Target, a carrier domain-containing protein from Streptomyces: MADNSVPQTFEELRAAVAGRVGLSPAEIGKEDSLFEVGLDSVTAQSLIGSWRRAGLDRPTHEFLDSPTLGGWWRLLAKG

Starting nanobody: QVQLQESGGGLVQAGGSLRLSCTTSGLTSRIILMSWFRQAPGEEREFVGAIDLGTDLLDYADSVKGRFTISRDNAKNTFYLQMNSLKTEDTAVYYCAALVEIRDGRYRLEYYWGQGTQVTVSS

Predicted complex (target, then binder):
Amino acid sequence: MADNSVPQTFEELRAAVAGRVGLSPAEIGKEDSLFEVGLDSVTAQSLIGSWRRAGLDRPTHEFLDSPTLGGWWRLLAKG
Amino acid sequence: QVQLQESGGGLVQAGGSLRLSCTTSGLTSRIILMSWFRQAPGEEREFVGAIDLGTDLLDYADSVKGRFTISRDNAKNTFYLQMNSLKTEDTAVYYCAALVEIRDGRYRLEYYWGQGTQVTVSS
Repeated sequence: MADNSVPQTFEELRAAVAGRVGLSPAEIGKEDSLFEVGLDSVTAQSLIGSWRRAGLDRPTHEFLDSPTLGGWWRLLAKG
Repeated sequence: QVQLQESGGGLVQAGGSLRLSCTTSGLTSRIILMSWFRQAPGEEREFVGAIDLGTDLLDYADSVKGRFTISRDNAKNTFYLQMNSLKTEDTAVYYCAALVEIRDGRYRLEYYWGQGTQVTVSS
């Protein structure tokens, strides 16, 4: 079962995204476009939504505006 | 190729209410998120609120929480911003913006913007 908790480290974030796109975490660079590595909008919305149900207090559009692991981590580390 | 047309702006007294509309046309099935932004003269554009069309999750800026409500009428391809308990600080041009999925070579998301509608709240 996928862990729906909010990632607490960058490597947890990388693993969560890698699991959704069927890649190993090492295959996704920090500044790679997540949509170009295979994350589609439905999956991104679902993942962000699961984190929000688990308590994340960040608006969805901020993630969609910065679709890289680096961008997402900056949002998660602040929230 | 999404077009957005805002309406409903105007002059209103502080404490009053106003409802803005954003009618969408074109490739509306590719819209994944609808947002409202506002911009006062000399200020940066400010996020007001959004609805995620994939999850129905809503977001509001802290400055409008409890006073503004986003809703939609799918039959009319129209999104609404209901603004209650208006304050002079709410005076701004209000924009709707659609985040649209584009698949014409590279998979990406792009914003399409309406023209804006003026809301003026007088004391």

The site was mostly helical, taking in target F35, E36, S41, Q45, R52 and T60 to D65, with D40 and P59 in loops. All structures and binding effects here were computed, and none was measured. Numbering is sequential along each chain, and mutations are always in the binder. Each variant was compared with the parent sequence, the best design so far, and was carried forward only if it improved on it.

The first variant changed R to K at position 106 in CDR3, where arginine formed a salt bridge with target E36. With lysine in place, predicted binding was about the same as for the parent sequence. The bridge persisted, suggesting that either positive side chain could serve.

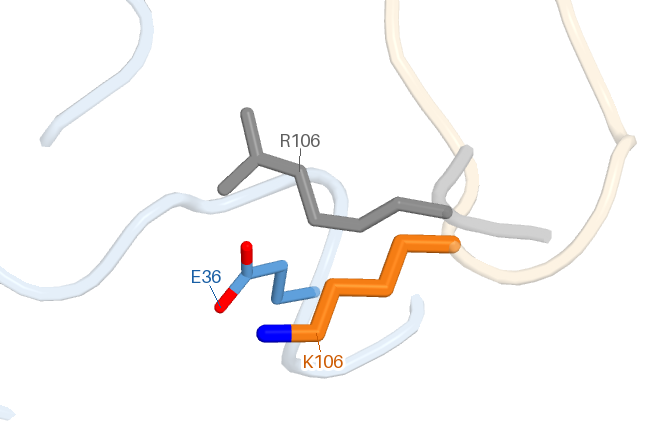
R to K at position 106 beside target E36, with the old side chain gray, the new one orange and target residues blue. Here and below, any dashes link polar atoms that lie close in one sampled model; the text goes by what most predictions agree on, which may be fewer bonds.

In CDR1, I32 packed against target S41 and Q45 and hydrogen-bonded to Q45 through its backbone. For I to L at position 32, the computed call was worse. Leucine kept those contacts, so any cause was subtler, perhaps its different branching.

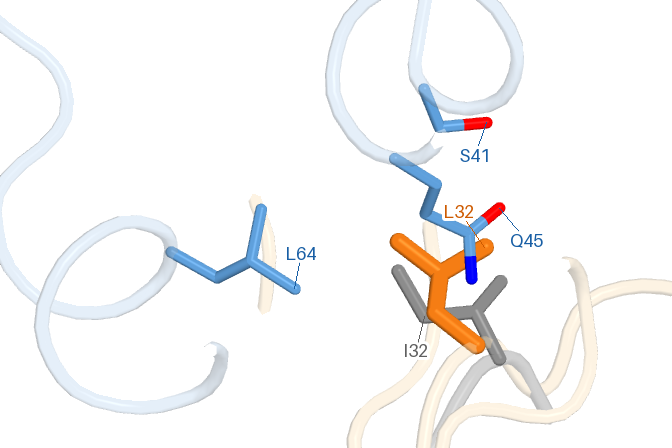
I to L at position 32, with target S41, Q45 and L64.

L to S at position 53 replaced a CDR2 leucine that only grazed target Q45. The prediction marked it as strongly affinity-reducing. Serine also grazed Q45, but binder I32 stopped packing there, so leucine may have supported the neighboring loop.

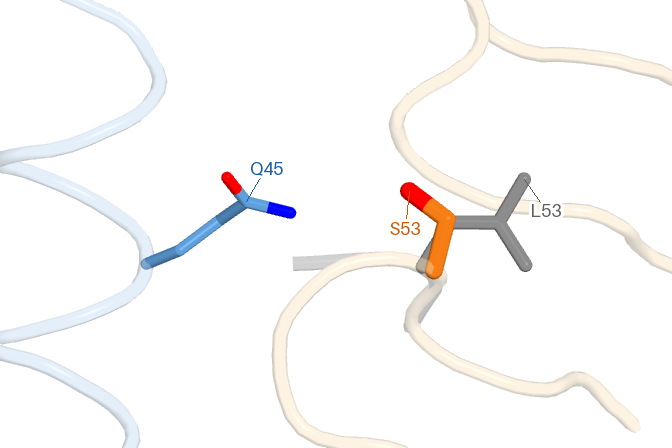
L to S at position 53, with target Q45.

L to W at position 57 came with D to F at position 59, both in CDR2. L57 lay against target R52, while D59 salt-bridged R52, packed on P59 and hydrogen-bonded to the T60 backbone. In this model, the pair appeared to leave the binder far worse at binding. No reliable pose emerged; lost charge pairing or added bulk could have been responsible.

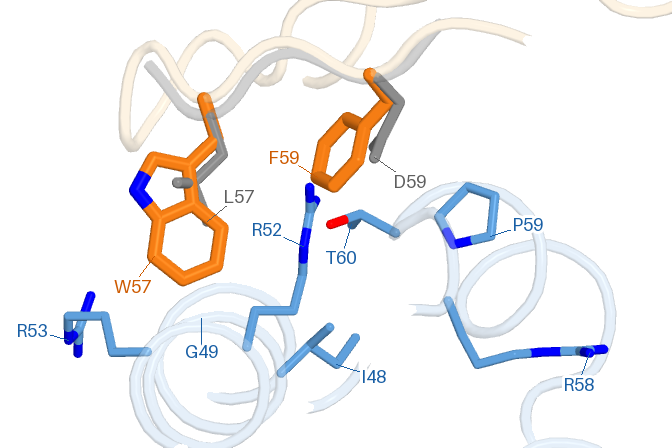
The position 57 and 59 mutations laid onto the parent pose, near target R52, P59 and T60.

E to Q at position 101 removed the charge from a CDR3 residue hydrogen-bonded to target S41. Predicted binding was much weaker with glutamine. That bond survived, but binder I32 lost its packing on Q45, and binder L58 and Y107 lost their bonds to R52 and the S41 backbone, respectively. The charge may have helped position the wider interface.

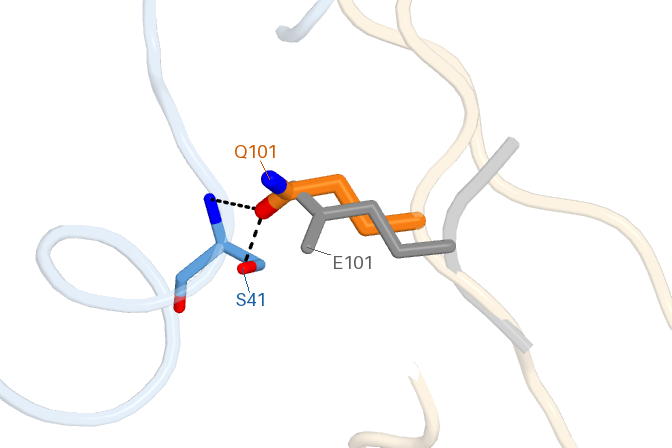
E to Q at position 101, with target S41.

T to I at position 28 altered a CDR1 residue with no lasting target contact. The computed call was no difference. Isoleucine also stayed clear, which probably explained the tolerance.

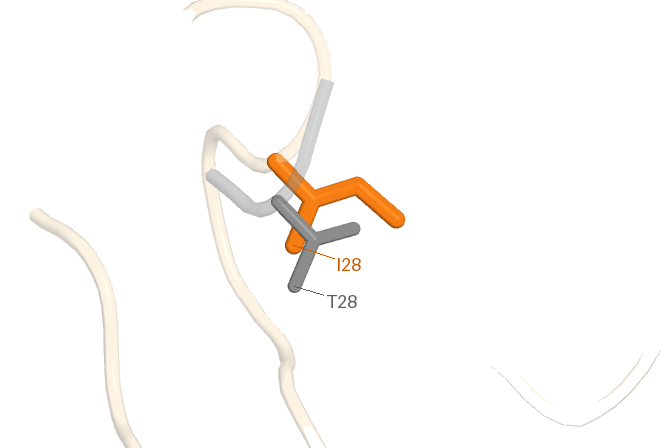
T to I at position 28, with no target residue nearby.

The next variant combined L to D at position 58 in CDR2 with L to M at position 99 in CDR3. The L58 backbone bonded to target R52, and L99 rested against target L64. The pair was predicted to be strongly affinity-reducing. Both contacts remained, leaving the drop unexplained and neither mutation singled out.

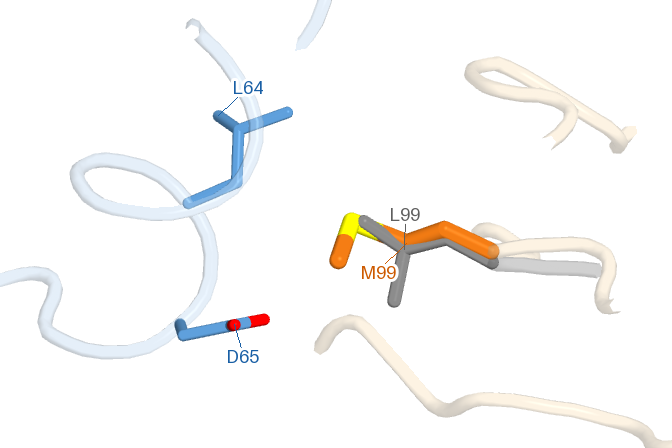
L to M at position 99, with target L64 and D65.

I to H at position 32 was paired with G to A at position 54 in CDR2. I32 met target S41 and Q45, and G54 just brushed Q45. The modelled binder appeared far worse at binding, and its placement was uncertain. A polar ring may have fitted poorly at 32, though its effect was not isolated.

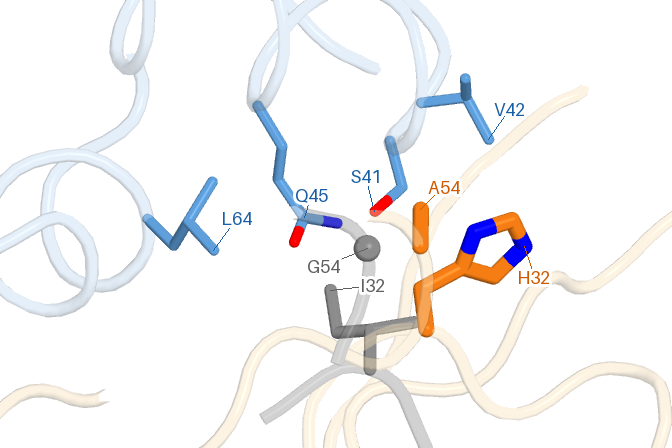
I to H at position 32 and G to A at position 54, with target S41, V42, Q45 and L64.

L to M at position 53, at the edge of target Q45, accompanied D to Y at position 59, the partner of target R52, P59 and T60. With both in place, predicted binding was much weaker, with no dependable pose. Again an aromatic ring had replaced the aspartate, hinting that the salt bridge mattered, but again another mutation was present.

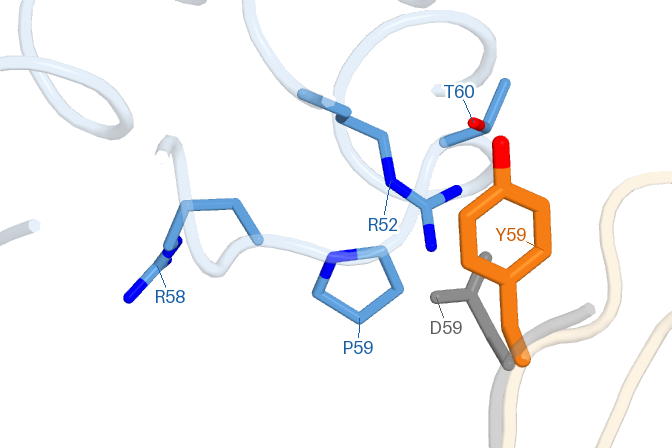
D to Y at position 59 laid onto the parent pose, near target R52, P59 and T60.

I to V at position 32, against target S41 and Q45, was combined with I to V at position 102, a CDR3 residue without stable target contact. The computed call was better, and this became the parent sequence. V32 kept the isoleucine's contacts, V102 stayed clear, and binder Y107 lost its bond to the S41 side chain. The contacts did not explain the gain or assign it to either valine.

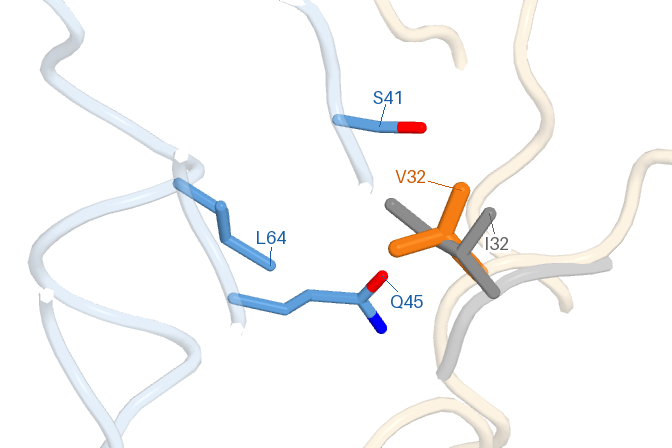
I to V at position 32, with target S41, Q45 and L64.

L to Y at position 109 replaced a CDR3 leucine nestled against target F35 and L64. It was predicted to be strongly affinity-reducing, and the complex could not be modelled with confidence. Tyrosine was probably too large or polar for this hydrophobic spot.

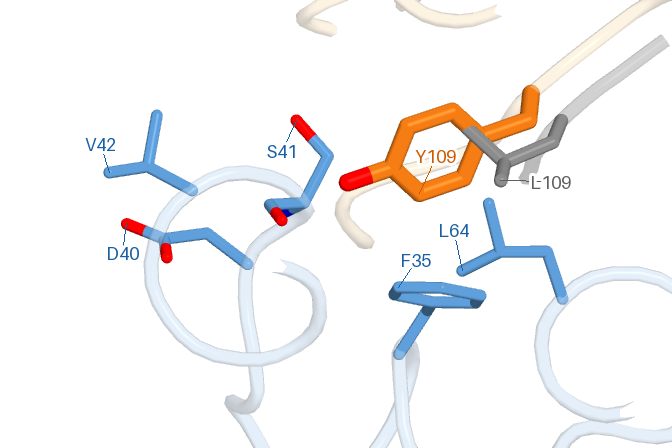
L to Y at position 109 laid onto the parent pose, near target F35 and L64.

Next came V to T at position 32, D to T at position 52 in CDR2, and Y to F at position 107 in CDR3. V32 and D52 packed on and bonded to target Q45, V32 also touched S41, and Y107 lay on F35 and D40 while bonding to the S41 backbone. In this model, the combination appeared to bind far worse. T32 kept only S41, T52 packed on Q45 and T60, and F107 kept only F35. Binder T55 gained a bond to Q45, apparently too little to offset the lost hydrogen bonds.

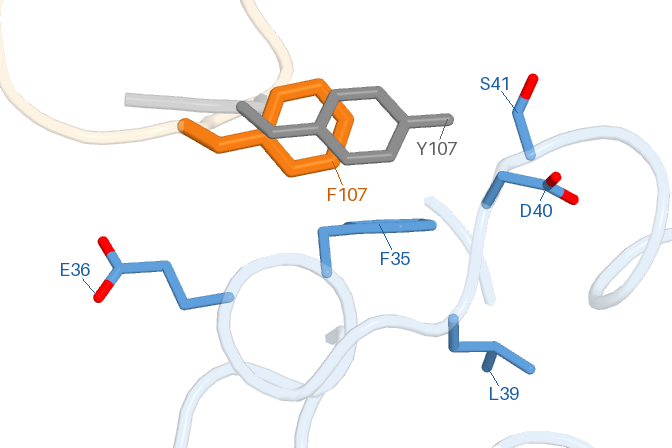
Y to F at position 107, with target F35, D40 and S41.

G to V at position 54 came with G to R at position 105 and Y to H at position 107, the latter two in CDR3. G54 skimmed target Q45, G105 made no regular contact, and Y107 met F35, D40 and S41. Predicted binding was stronger, and all three mutations entered the parent sequence. V54 packed against target V42 and Q45, while R105 stayed free. H107 still lay on F35 and D40 but now bonded to the F35 backbone. Binder E101 gained a bond to the S41 backbone, and T55 left Q45. Both the added packing and the rearranged bonds could have contributed.

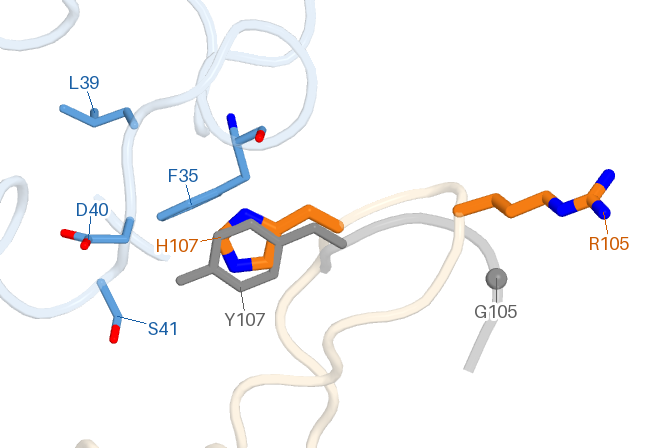
Y to H at position 107 and G to R at position 105, with target F35, D40 and S41.

D to G at position 56 removed a CDR2 side chain that had no consistent target contact. The computed call was no difference. Glycine made none either, so this charge seemed dispensable.

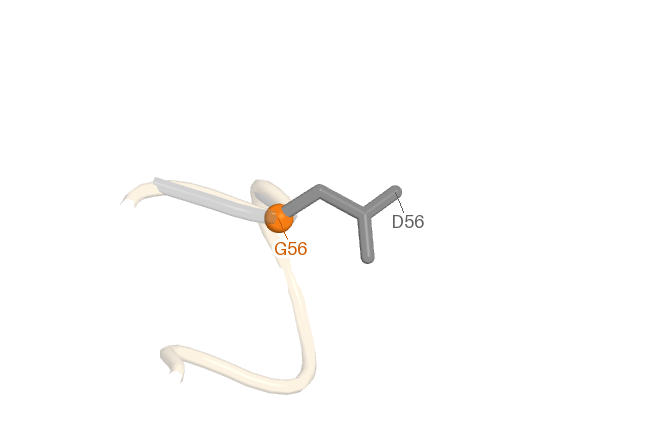
D to G at position 56, with no target residue nearby.

V to L at position 32 was joined by H to Y at position 107. V32 touched target S41 and Q45, and H107 engaged F35 and D40. The prediction marked the pair as strongly affinity-reducing. L32 kept its backbone bond to Q45 but no longer packed there. Y107 gave up the F35 backbone bond and bonded to S41, while binder E101 lost its bonds to S41. Tyrosine may have displaced the glutamate, though leucine had already fared worse alone.

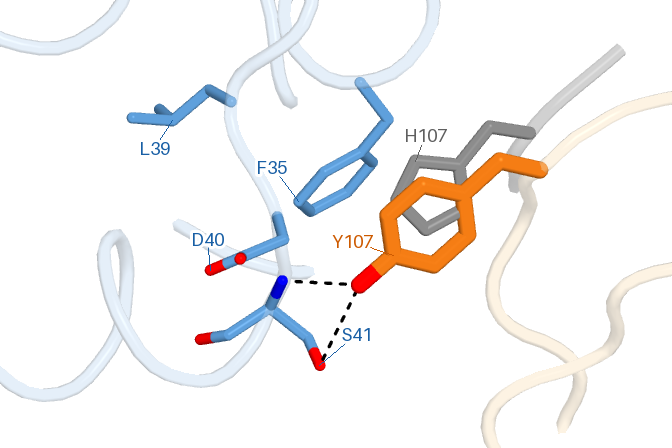
H to Y at position 107, with target F35, D40 and S41.

R to Y at position 103 and L to Y at position 109 changed CDR3 where it grazed target D40 and packed on F35 and L64, respectively. The modelled binder appeared far worse at binding and had no trustworthy pose. Y109 alone had done the same, so little could be learned about position 103.

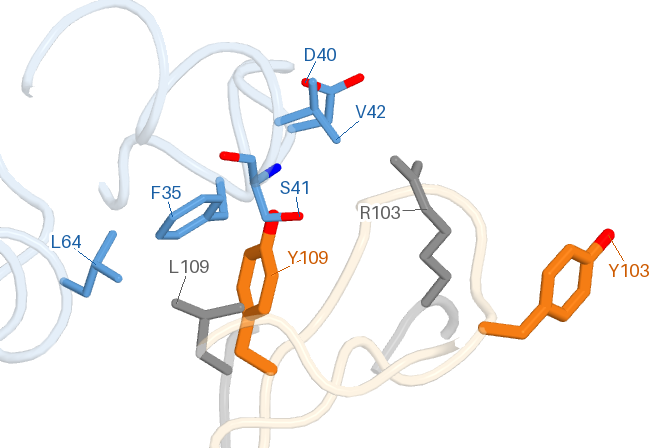
The tyrosine mutations at positions 103 and 109 laid onto the parent pose, near target F35, D40 and L64.

D to T at position 104 altered a CDR3 residue with no steady hold on the target. With threonine in place, predicted binding was stronger, and the mutation was kept. No new contact explained this. Removing a negative charge from a loop facing acidic target E36 and D40 may have helped, as might a change in loop shape.

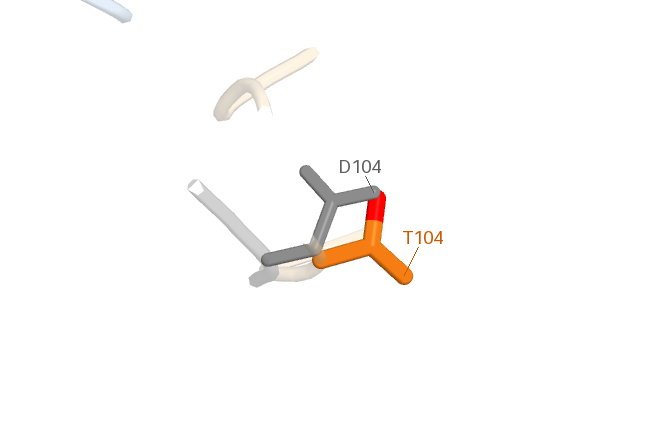
D to T at position 104, with no target residue close enough to draw.

L to I at position 33 changed a CDR1 leucine resting on target H61. The computed call was worse, so leucine stayed. Isoleucine packed on L64 instead, while binder V32 lost its packing on S41 and E101 lost its bond to the S41 backbone. Branching nearer the main chain may have shifted the loops.

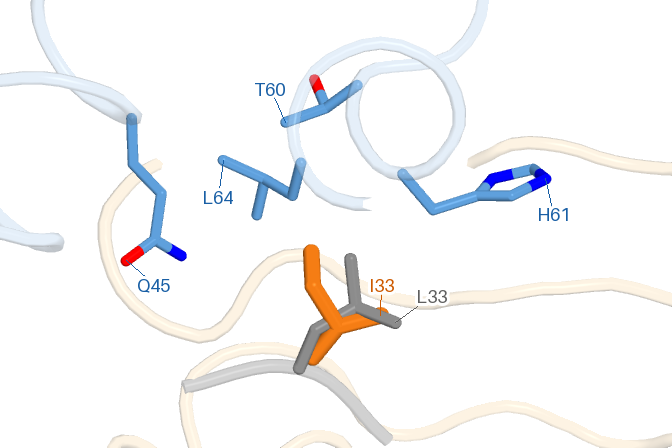
L to I at position 33, with target Q45, T60, H61 and L64.

The best design carried V32, V54, V102, T104, R105 and H107. It had a confidently modelled interface and was predicted to bind far better than the start.

Final sequence: QVQLQESGGGLVQAGGSLRLSCTTSGLTSRIVLMSWFRQAPGEEREFVGAIDLVTDLLDYADSVKGRFTISRDNAKNTFYLQMNSLKTEDTAVYYCAALVEVRTRRHRLEYYWGQGTQVTVSS

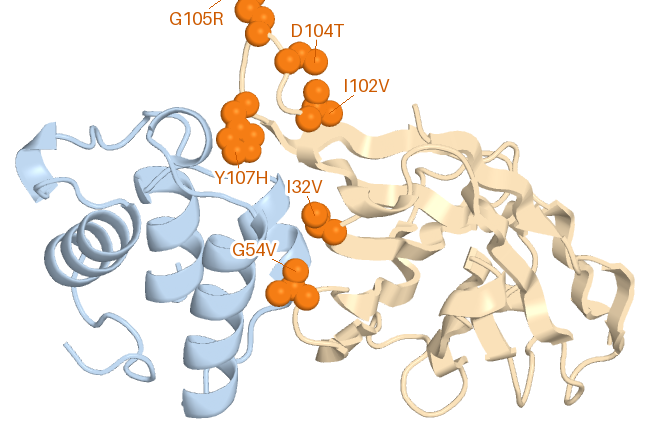
The final complex, with the target pale blue, the binder pale orange and the mutated side chains as orange spheres.

Overall, the predictions favored compact hydrophobic residues beside well-placed polar partners. Around target S41, V42 and Q45, the preferred binder had valines at 32 and 54, D52 bonding to Q45, and glutamate rather than glutamine at 101. Target F35, H61 and L64 were covered by binder L33, L99 and L109, with H107 reaching the F35 backbone. Target R52 paired with binder D59, and target E36 accepted arginine or lysine at 106. Binder F47 on H61 and Y111 on D65 persisted but were never varied. Away from direct contact, threonine was favored over aspartate at 104.

The predictions disfavored leucine at 32, isoleucine at 33, serine at 53 and tyrosine at 109. Aromatics at 59 also looked worth avoiding, although that evidence, like the support for V32, V54 and H107, came only from combined mutations.